The target was a flavin-dependent reductase from Actinomycetes.

Target sequence: MMVSAEQYRAALRRHPAGVAIVTMASASGPVGFTATSFASLSLNPPLVSFNITHTSSSIAAMRAANSVIVHLPGAEQLELAQRFSRSAEHRFSDLSSWHLLPTGEPVLDGVPTWLRVRVDRRIAAGDSTLVVGAVAQIHCEDSPARPEPLLYHDGAYLCTQPLT

Starting minibinder sequence: MMSLDELLKEIAKNAKNPRKDLKKLLEILEKEGDEEYKEAIKAIRKVLKSDSKWAHYAFLNIFYHAWKEAKKQ

Folding the sequences together gives this model.
Amino acid sequence: MMVSAEQYRAALRRHPAGVAIVTMASASGPVGFTATSFASLSLNPPLVSFNITHTSSSIAAMRAANSVIVHLPGAEQLELAQRFSRSAEHRFSDLSSWHLLPTGEPVLDGVPTWLRVRVDRRIAAGDSTLVVGAVAQIHCEDSPARPEPLLYHDGAYLCTQPLT
Amino acid sequence: MMSLDELLKEIAKNAKNPRKDLKKLLEILEKEGDEEYKEAIKAIRKVLKSDSKWAHYAFLNIFYHAWKEAKKQ
């Protein structure tokens, strides 16, 4: 006997998530999606993980990609995170908002932190795939102010305030 | 009349049809005849022979950013 999809969603909406945007090259052009499943995994070697549902418009590109860019937007990049959670049709139509790395991956401009991640494993699990990747390159914005984090919780985007 | 700068600013905001945008870029570069663009013209012609949307998007993005960087001079 298994829990219902309704029970599952209702329970998990109570847990906040960090927001990531994953981008990659594909045969049909640049592809990207917003993920709330991003996690650190290992320091040695440096590994991260994230999930993609099999119904995602990005699934074919994700299955074929050797490397991706994982962006960690701050609160100031809310519009960007929303764009990559909406319809896939126009995510890359603004040429001024992204550029290609020499290795070929699309990078979104103006995001304070991003990682170039080589895909290590793809693990099918129910209706989703868990992607494990090795961090090959790190970009951190050189700024005196640290960016405010962007969170997703119970259908809303939030930032943080220290309790202490 | 549409200049290269005007075209690139327009394309940058809404590159929904990259093959069509590449054709427009090619026409303007050929009309201007600037020696600086001879290699870009050759590259665009090669890219347009392909049906690869990736190649079309990639070229436009690379060209736009190279043009934008040159304008900072």
């Amino acid at each position: 006997m298994m829990v219902s999809a309704e029970q599952y969603r209702a329970a998990l909406r109570r847990h906040p998530a960090g927001v990531a945007i994953v981008t990659m090259a594909s045969a049909s052009g640049p592809v990207g999606f917003t993920a709330t499943s991003f996690a650190s995994l290992s320091l040695n070697p440096p590994l991260v993980s994230f999930n993609i549902t099999h119904t995602s418009s990005s699934i074919a590109a994700m299955r074929a990609a050797n490397s991706v860019i994982v962006h960690l937007p701050g609160a100031e990049q809310l519009e960007l995170a929303q764009r990559f959670s909406r319809s896939a049709e126009h995510r890359f139509s603004d040429l001024s908002s992204w550029h290609l790395l020499p290795t070929g991956e699309p990078v979104l401009d103006g995001v304070p932190t991003w990682l170039r991640v080589r895909v290590d494993r793809r693990i099918a699990a129910g209706d989703s795939t868990l992607v494990v990747g090795a961090v090959a390159q790190i970009h951190c914005e050189d700024s005196p102010a640290r960016p405010e984090p962007l969170l997703y919780h119970d259908g809303a985007y939030l930032c943080t305030q220290p309790l202490t | 009349m549409m200049s290269l700068d005007e075209l690139l600013k327009e394309i940058a905001k809404n590159a929904k049809n990259p093959r069509k945008d590449l054709k427009k870029l090619l026409e303007i570069l050929e009309k201007e005849g600037d020696e600086e663009y001879k290699e870009a013209i050759k590259a665009i012609r090669k890219v347009l022979k392909s049906d690869s949307k990736w190649a079309h998007y990639a070229f436009l993005n690379i060209f736009y950013h190279a043009w934008k960087e040159a304008k900072k001079q």

All structures were computed rather than measured, as was every judgment of whether a mutation strengthened, weakened or maintained binding.

## Round 1: K46E

The K46E mutation reversed a charge in helix 3 of the binder, where the lysine made no persistent contact with the target. Relative to the running best, then the starting design, it seemed to leave predicted complex formation about unchanged. The glutamate found no partner either, which probably explained why the charge mattered so little. K46 was retained.

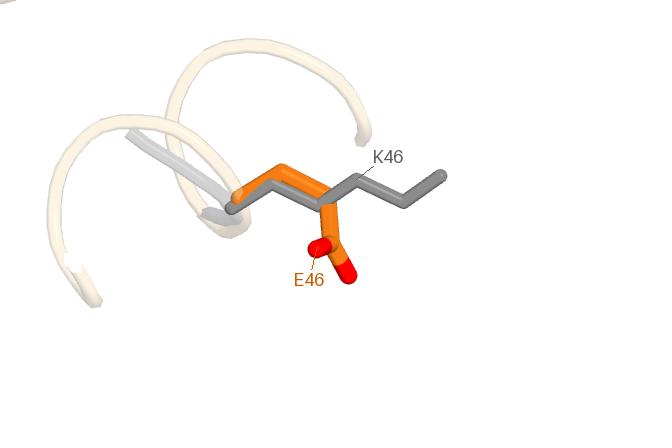
K46E, with no target residue near enough to draw; in the close-ups, the old side chain is gray, the new one orange and target residues blue. Only one of the repeated predictions is pictured each time, with dashes for its possible hydrogen bonds; only those that persist from model to model count as bonds in the text.

## Round 2: I62E

In helix 4 of the binder, I62 rested against the target's L100. One would have expected the I62E variant, compared with the running best, to bind the target more tightly. The glutamate still lay against L100, and the binder's L60 gained a contact with target L95. Glutamate can present its methylene groups to a leucine while leaving its charge in water, and it suits a helix better than β-branched isoleucine does. Either property may have helped, and I62E was carried forward.

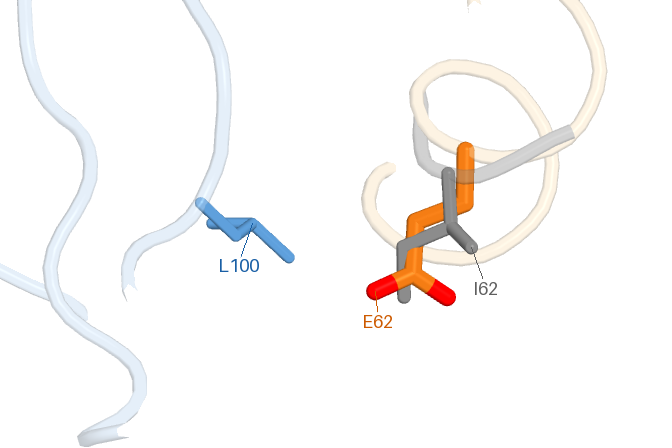
I62E beside target L100.

## Round 3: Y64W

Y64, also in the binder's helix 4, lay across target L95 and S96. Engineered into the running best, the Y64W mutation was predicted to loosen binding. The variant could not be placed reliably on the target, so its contacts were unknown. The fused rings of tryptophan may have been too broad for the space that tyrosine occupied, and Y64 stayed.

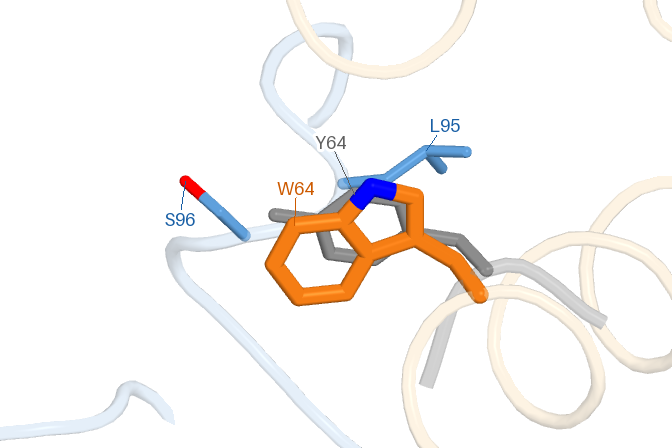
Y64W with target L95 and S96.

## Round 4: Y64V

Y64V exchanged the same binder ring, with its contacts to target L95 and S96, for a small aliphatic group. In terms of predicted binding, this was a step backward from the running best. Again no dependable arrangement of the complex emerged. Valine is hydrophobic, but it probably lacked the reach and flat face needed to cover these residues. It was not kept.

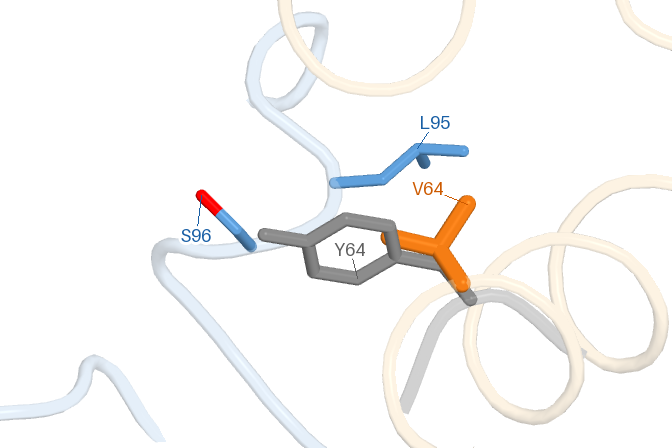
Y64V next to target L95 and S96.

## Round 5: S52P

S52, in the binder loop leading into helix 4, only grazed target A27. Relative to the running best, S52P seemed in the model to strongly disfavor complex formation. The binder's position became uncertain, an effect hard to explain by so marginal a contact. Proline restricts the backbone and removes both the amide hydrogen and the serine hydroxyl, so it may have disturbed the entry to the helix. Serine was retained.

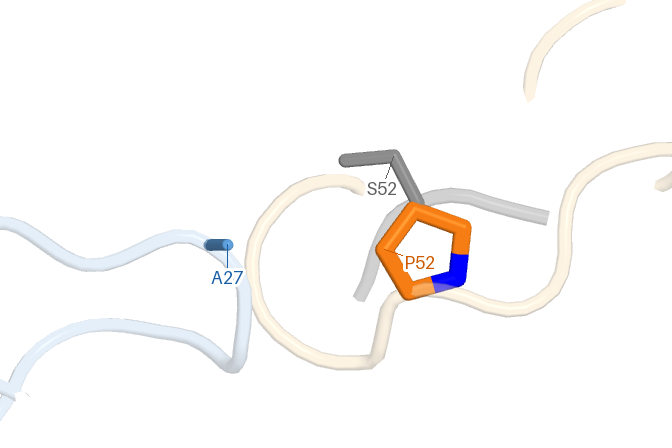
S52P near target A27.

## Round 6: A12G

A12, in helix 1 of the binder, formed a backbone-to-backbone hydrogen bond with target L95. One would have expected the A12G variant to bind much more tightly than the running best. Glycine kept that hydrogen bond and added no contact, so the contacts alone did not explain the gain. Removing the methyl group may have allowed a closer approach or a more comfortable backbone geometry. A12G joined I62E in the running best.

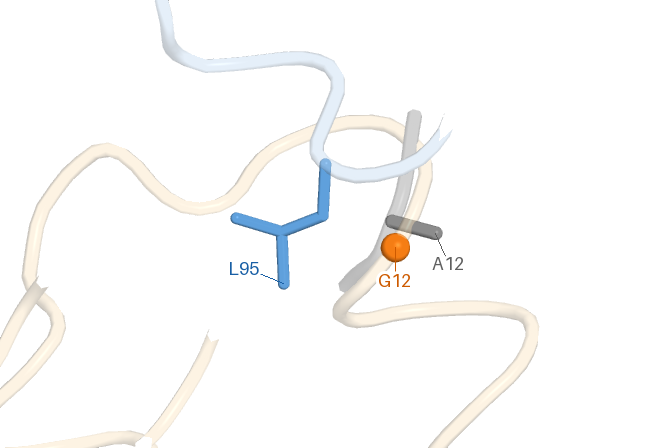
A12G alongside target L95.

## Round 7: Y64F

Y64F removed the hydroxyl from the binder ring that covered target L95 and S96. Engineered into the running best, the mutation was predicted to roughly preserve binding. Phenylalanine touched the same residues, and the binder's N14 gained a backbone hydrogen bond with target S93. Together with the tryptophan and valine results, this suggested that the six-membered ring mattered and the hydroxyl was dispensable. With no clear gain, Y64 remained.

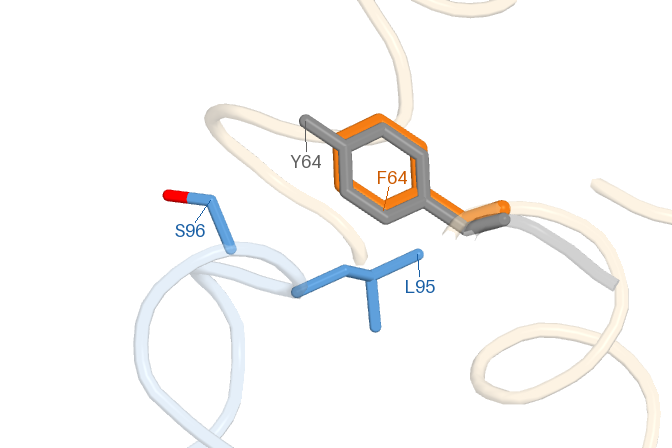
Y64F against target L95 and S96.

## Round 8: K53L

K53, near the start of the binder's helix 4, leaned on S28 in a target loop. In terms of predicted binding, K53L was a large step backward from the running best. Leucine still touched S28, but the contact between binder L60 and target L95 disappeared. A flexible chain with a charged tip probably suited this small, polar neighbor better than a branched hydrocarbon, which may have shifted the helix. K53 was kept.

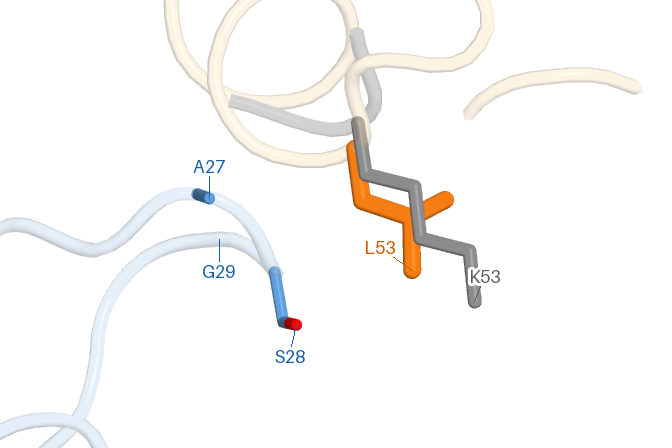
K53L with target A27, S28 and G29.

## Round 9: E62V

E62V returned a β-branched residue to the binder position where glutamate lay against target L100. Relative to the running best, it seemed to strongly disfavor predicted complex formation. Valine only brushed L100, and binder L60 lost its contact with target L95. Since glutamate had now outperformed both isoleucine and valine, the position appeared to reward length and an unbranched β-carbon more than hydrophobicity. E62 stayed.

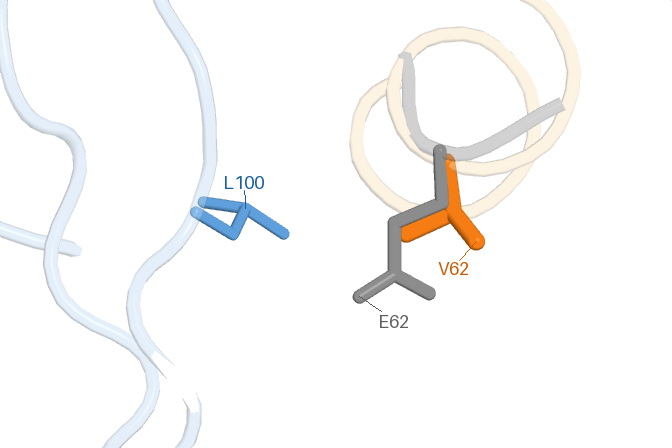
E62V beside target L100.

## Round 10: N61D

N61, in the binder's helix 4, hydrogen-bonded to the backbone of target L95 and W98 and also rested against W98. One would have expected the N61D variant to bind far more weakly than the running best. The calculation gave no trustworthy complex. Aspartate has nearly the shape of asparagine, but its carboxylate cannot donate hydrogen bonds, and it would probably have placed a charge near backbone carbonyls. The mutation was dropped.

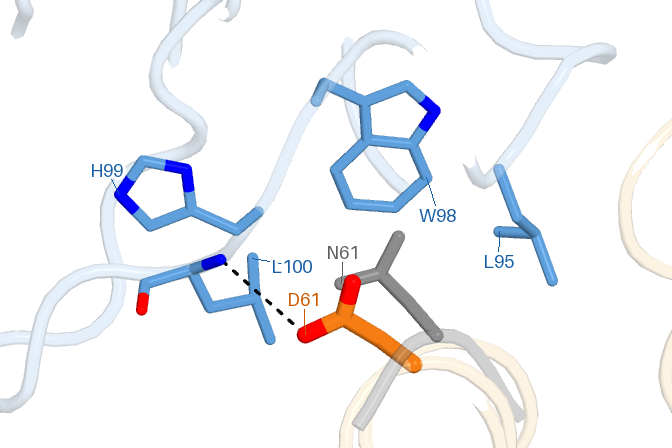
N61D among target L95, W98, H99 and L100.

## Round 11: A58V

A58, a turn earlier in the same binder helix, made only glancing contact with target L100. Engineered into the running best, A58V was predicted to loosen binding severely. The variant had no well-defined position on the target. A light contact need not mean spare room, and the extra methyl groups may have held the helix away from the surface. Alanine was retained.

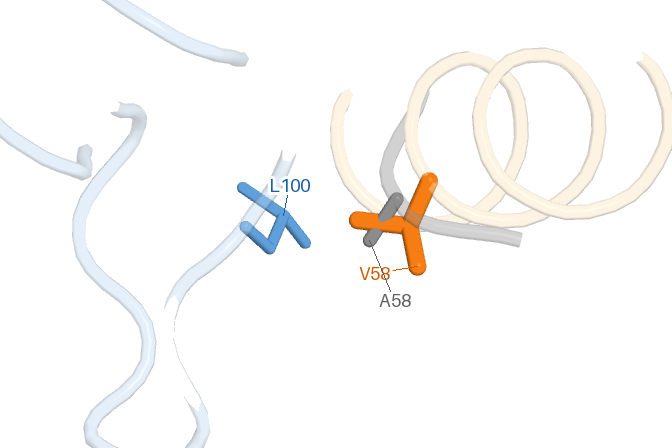
A58V near target L100.

## Round 12: N61K

N61K put a long, positively charged chain in place of the binder amide that bonded to the backbone of target L95 and W98. In terms of predicted binding, it was a major step backward from the running best. As with aspartate, the complex could not be modelled with confidence. Lysine can donate hydrogen bonds, but it was probably too long and too costly to bury here. The site seemed to need a short, neutral amide, and N61 remained.

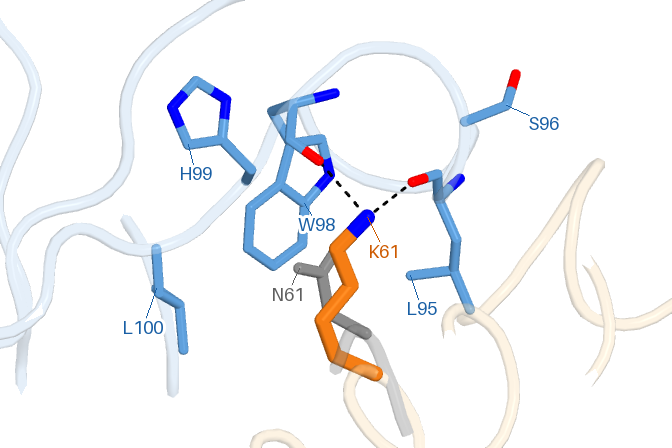
N61K with target L95, S96, W98, H99 and L100.

## Round 13: Y64Q

Y64Q replaced the binder ring over target L95 and S96 with a flexible, polar side chain. Relative to the running best, it seemed in the model to strongly disfavor complex formation. No reliable binding geometry was found. Glutamine offered length but presumably too little nonpolar surface for L95. Of the replacements tried here, only phenylalanine had matched tyrosine, which was kept.

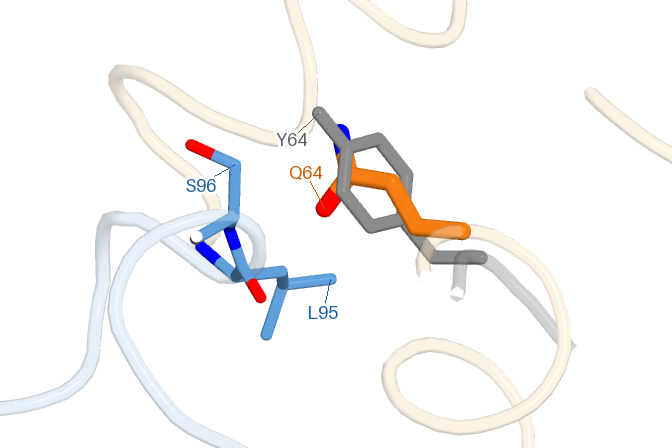
Y64Q next to target L95 and S96.

## Round 14: Y57W

Y57, in the binder's helix 4, lay against target G29 and P30. One would have expected the Y57W variant to bind much more tightly than the running best. Tryptophan kept those contacts and also reached target W98. Elsewhere, binder N14 gained a backbone hydrogen bond with target S93, while binder K16 no longer rested on target H90.

Glycine and proline offer good surfaces for an aromatic face, and the larger indole probably helped by extending this packing to W98. The N14 bond was a less likely cause, having also appeared in round 7 without a clear benefit. Y57W was carried forward with A12G and I62E.

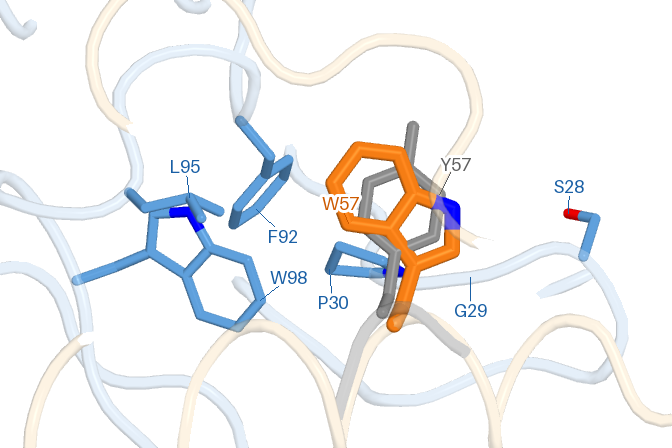
Y57W among target S28, G29, P30, F92, L95 and W98.

## Round 15: A58L

A58L enlarged the binder alanine that just skimmed target L100. Engineered into the running best, the mutation was predicted to loosen binding greatly. Leucine did pack against L100, but binder E62 lost its contact with that residue, and binder N61 lost its hydrogen bond to the backbone of target L95. The added bulk appeared to gain a local contact by displacing more valuable ones, so A58 stayed.

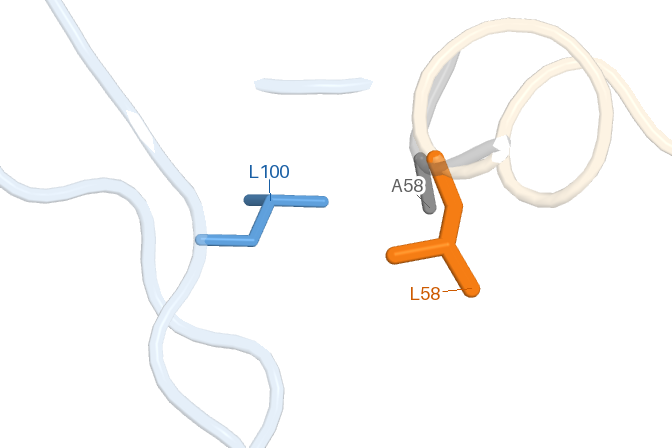
A58L beside target L100.

## Round 16: A58P

A58P placed a proline within the binder's helix 4, at the same point of light contact with target L100. In terms of predicted binding, this was a large step backward from the running best. Proline made firmer contact with L100, but binder W54 came away from target P30 and L100. Proline can bend a helix, and, like valine and leucine, it may simply have been too large for the gap. Alanine was again retained.

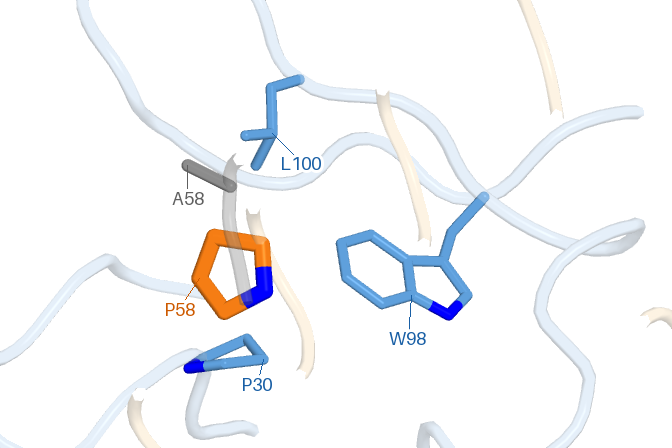
A58P with target P30, W98 and L100.

## Round 17: G12R

G12R added a long, charged side chain where the binder's glycine formed a backbone hydrogen bond with target L95. Relative to the running best, it seemed to disfavor predicted complex formation. Yet arginine kept that bond, formed a salt bridge with target D94, and both hydrogen-bonded to and lay against target S96. The added contacts therefore did not account for the result. Exposed polar interactions often barely repay the loss of water and flexibility, and the earlier comparison with alanine suggested that any side chain was a burden here. G12 was kept.

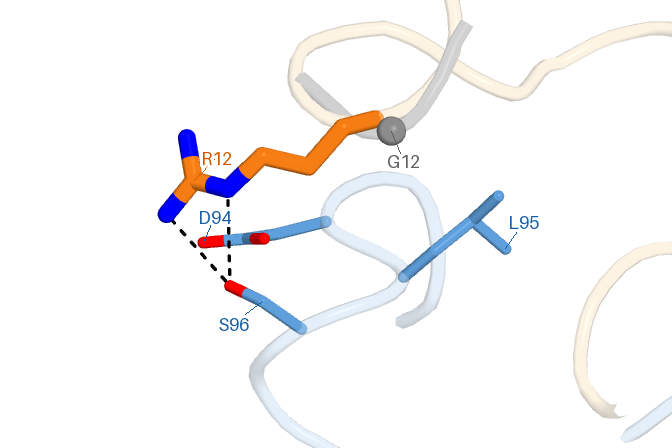
G12R with target D94, L95 and S96.

## Round 18: L60E

L60, in the binder's helix 4, had come into contact with target L95 in round 2. One would have expected the L60E variant to bind far more weakly than the running best. Glutamate made no lasting contact with the target, so the likely cost was the loss of hydrophobic packing around L95. The residue that had suited position 62 evidently did not suit position 60, and L60 remained.

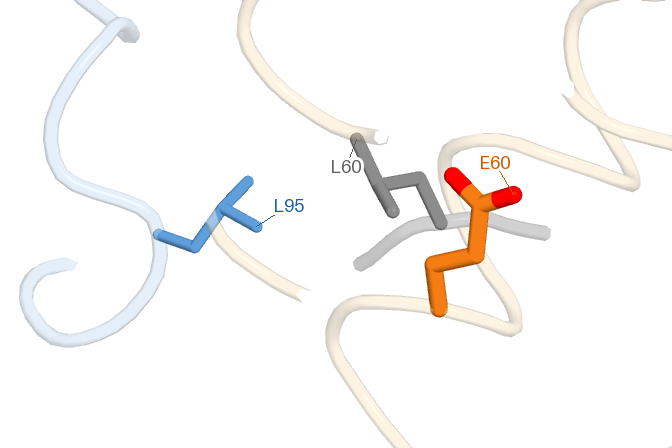
L60E near target L95.

## The final design

The best design overall was that of round 14, which combined A12G, Y57W and I62E. It was predicted to bind far better than the starting design, and its interface was modelled with confidence.

Final minibinder sequence: MMSLDELLKEIGKNAKNPRKDLKKLLEILEKEGDEEYKEAIKAIRKVLKSDSKWAHWAFLNEFYHAWKEAKKQ

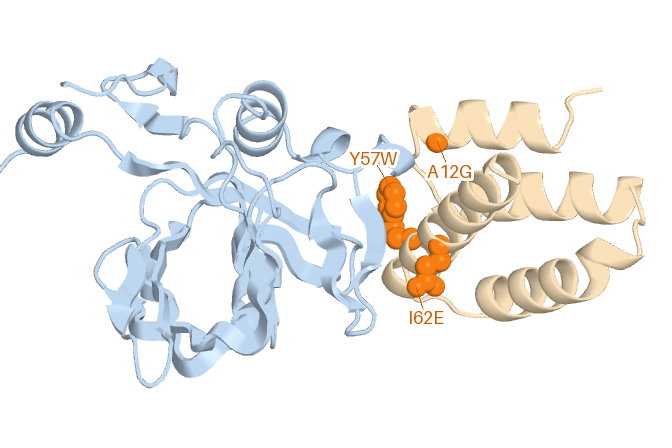
The whole final complex, with the target pale blue, the binder pale orange and the side chains that differ from the start as orange spheres.

## What the predictions favored

Helix 4 of the binder carried most of the interface. The predictions favored tryptophan at position 57, spanning target G29, P30 and W98, and asparagine at 61, bonding to the backbone of target L95 and W98. Around target L95, they favored leucine at 60 and a tyrosine or phenylalanine ring at 64. Beside target L100, they preferred a small alanine at 58 and glutamate over β-branched residues at 62. Binder W54, against target A25, G29, P30 and L100, and binder H65, bonded to the backbone of target L95 and W98, also contributed contacts, although neither was varied.

Outside that helix, binder G12, N14 and A15 made backbone hydrogen bonds with target L95 and S93, and glycine was the favored residue at 12. Near target A27 and S28, the predictions favored keeping binder S52 and K53.

The changes to avoid in the binder were extra bulk at 12 or 58, proline at 52 or 58, leucine at 53, a charge at 60 or 61, and a larger or nonaromatic residue at 64. New contacts did not guarantee better predicted binding, and the most useful enlargement was the one that extended the packing while leaving the rest of helix 4 in contact with the target.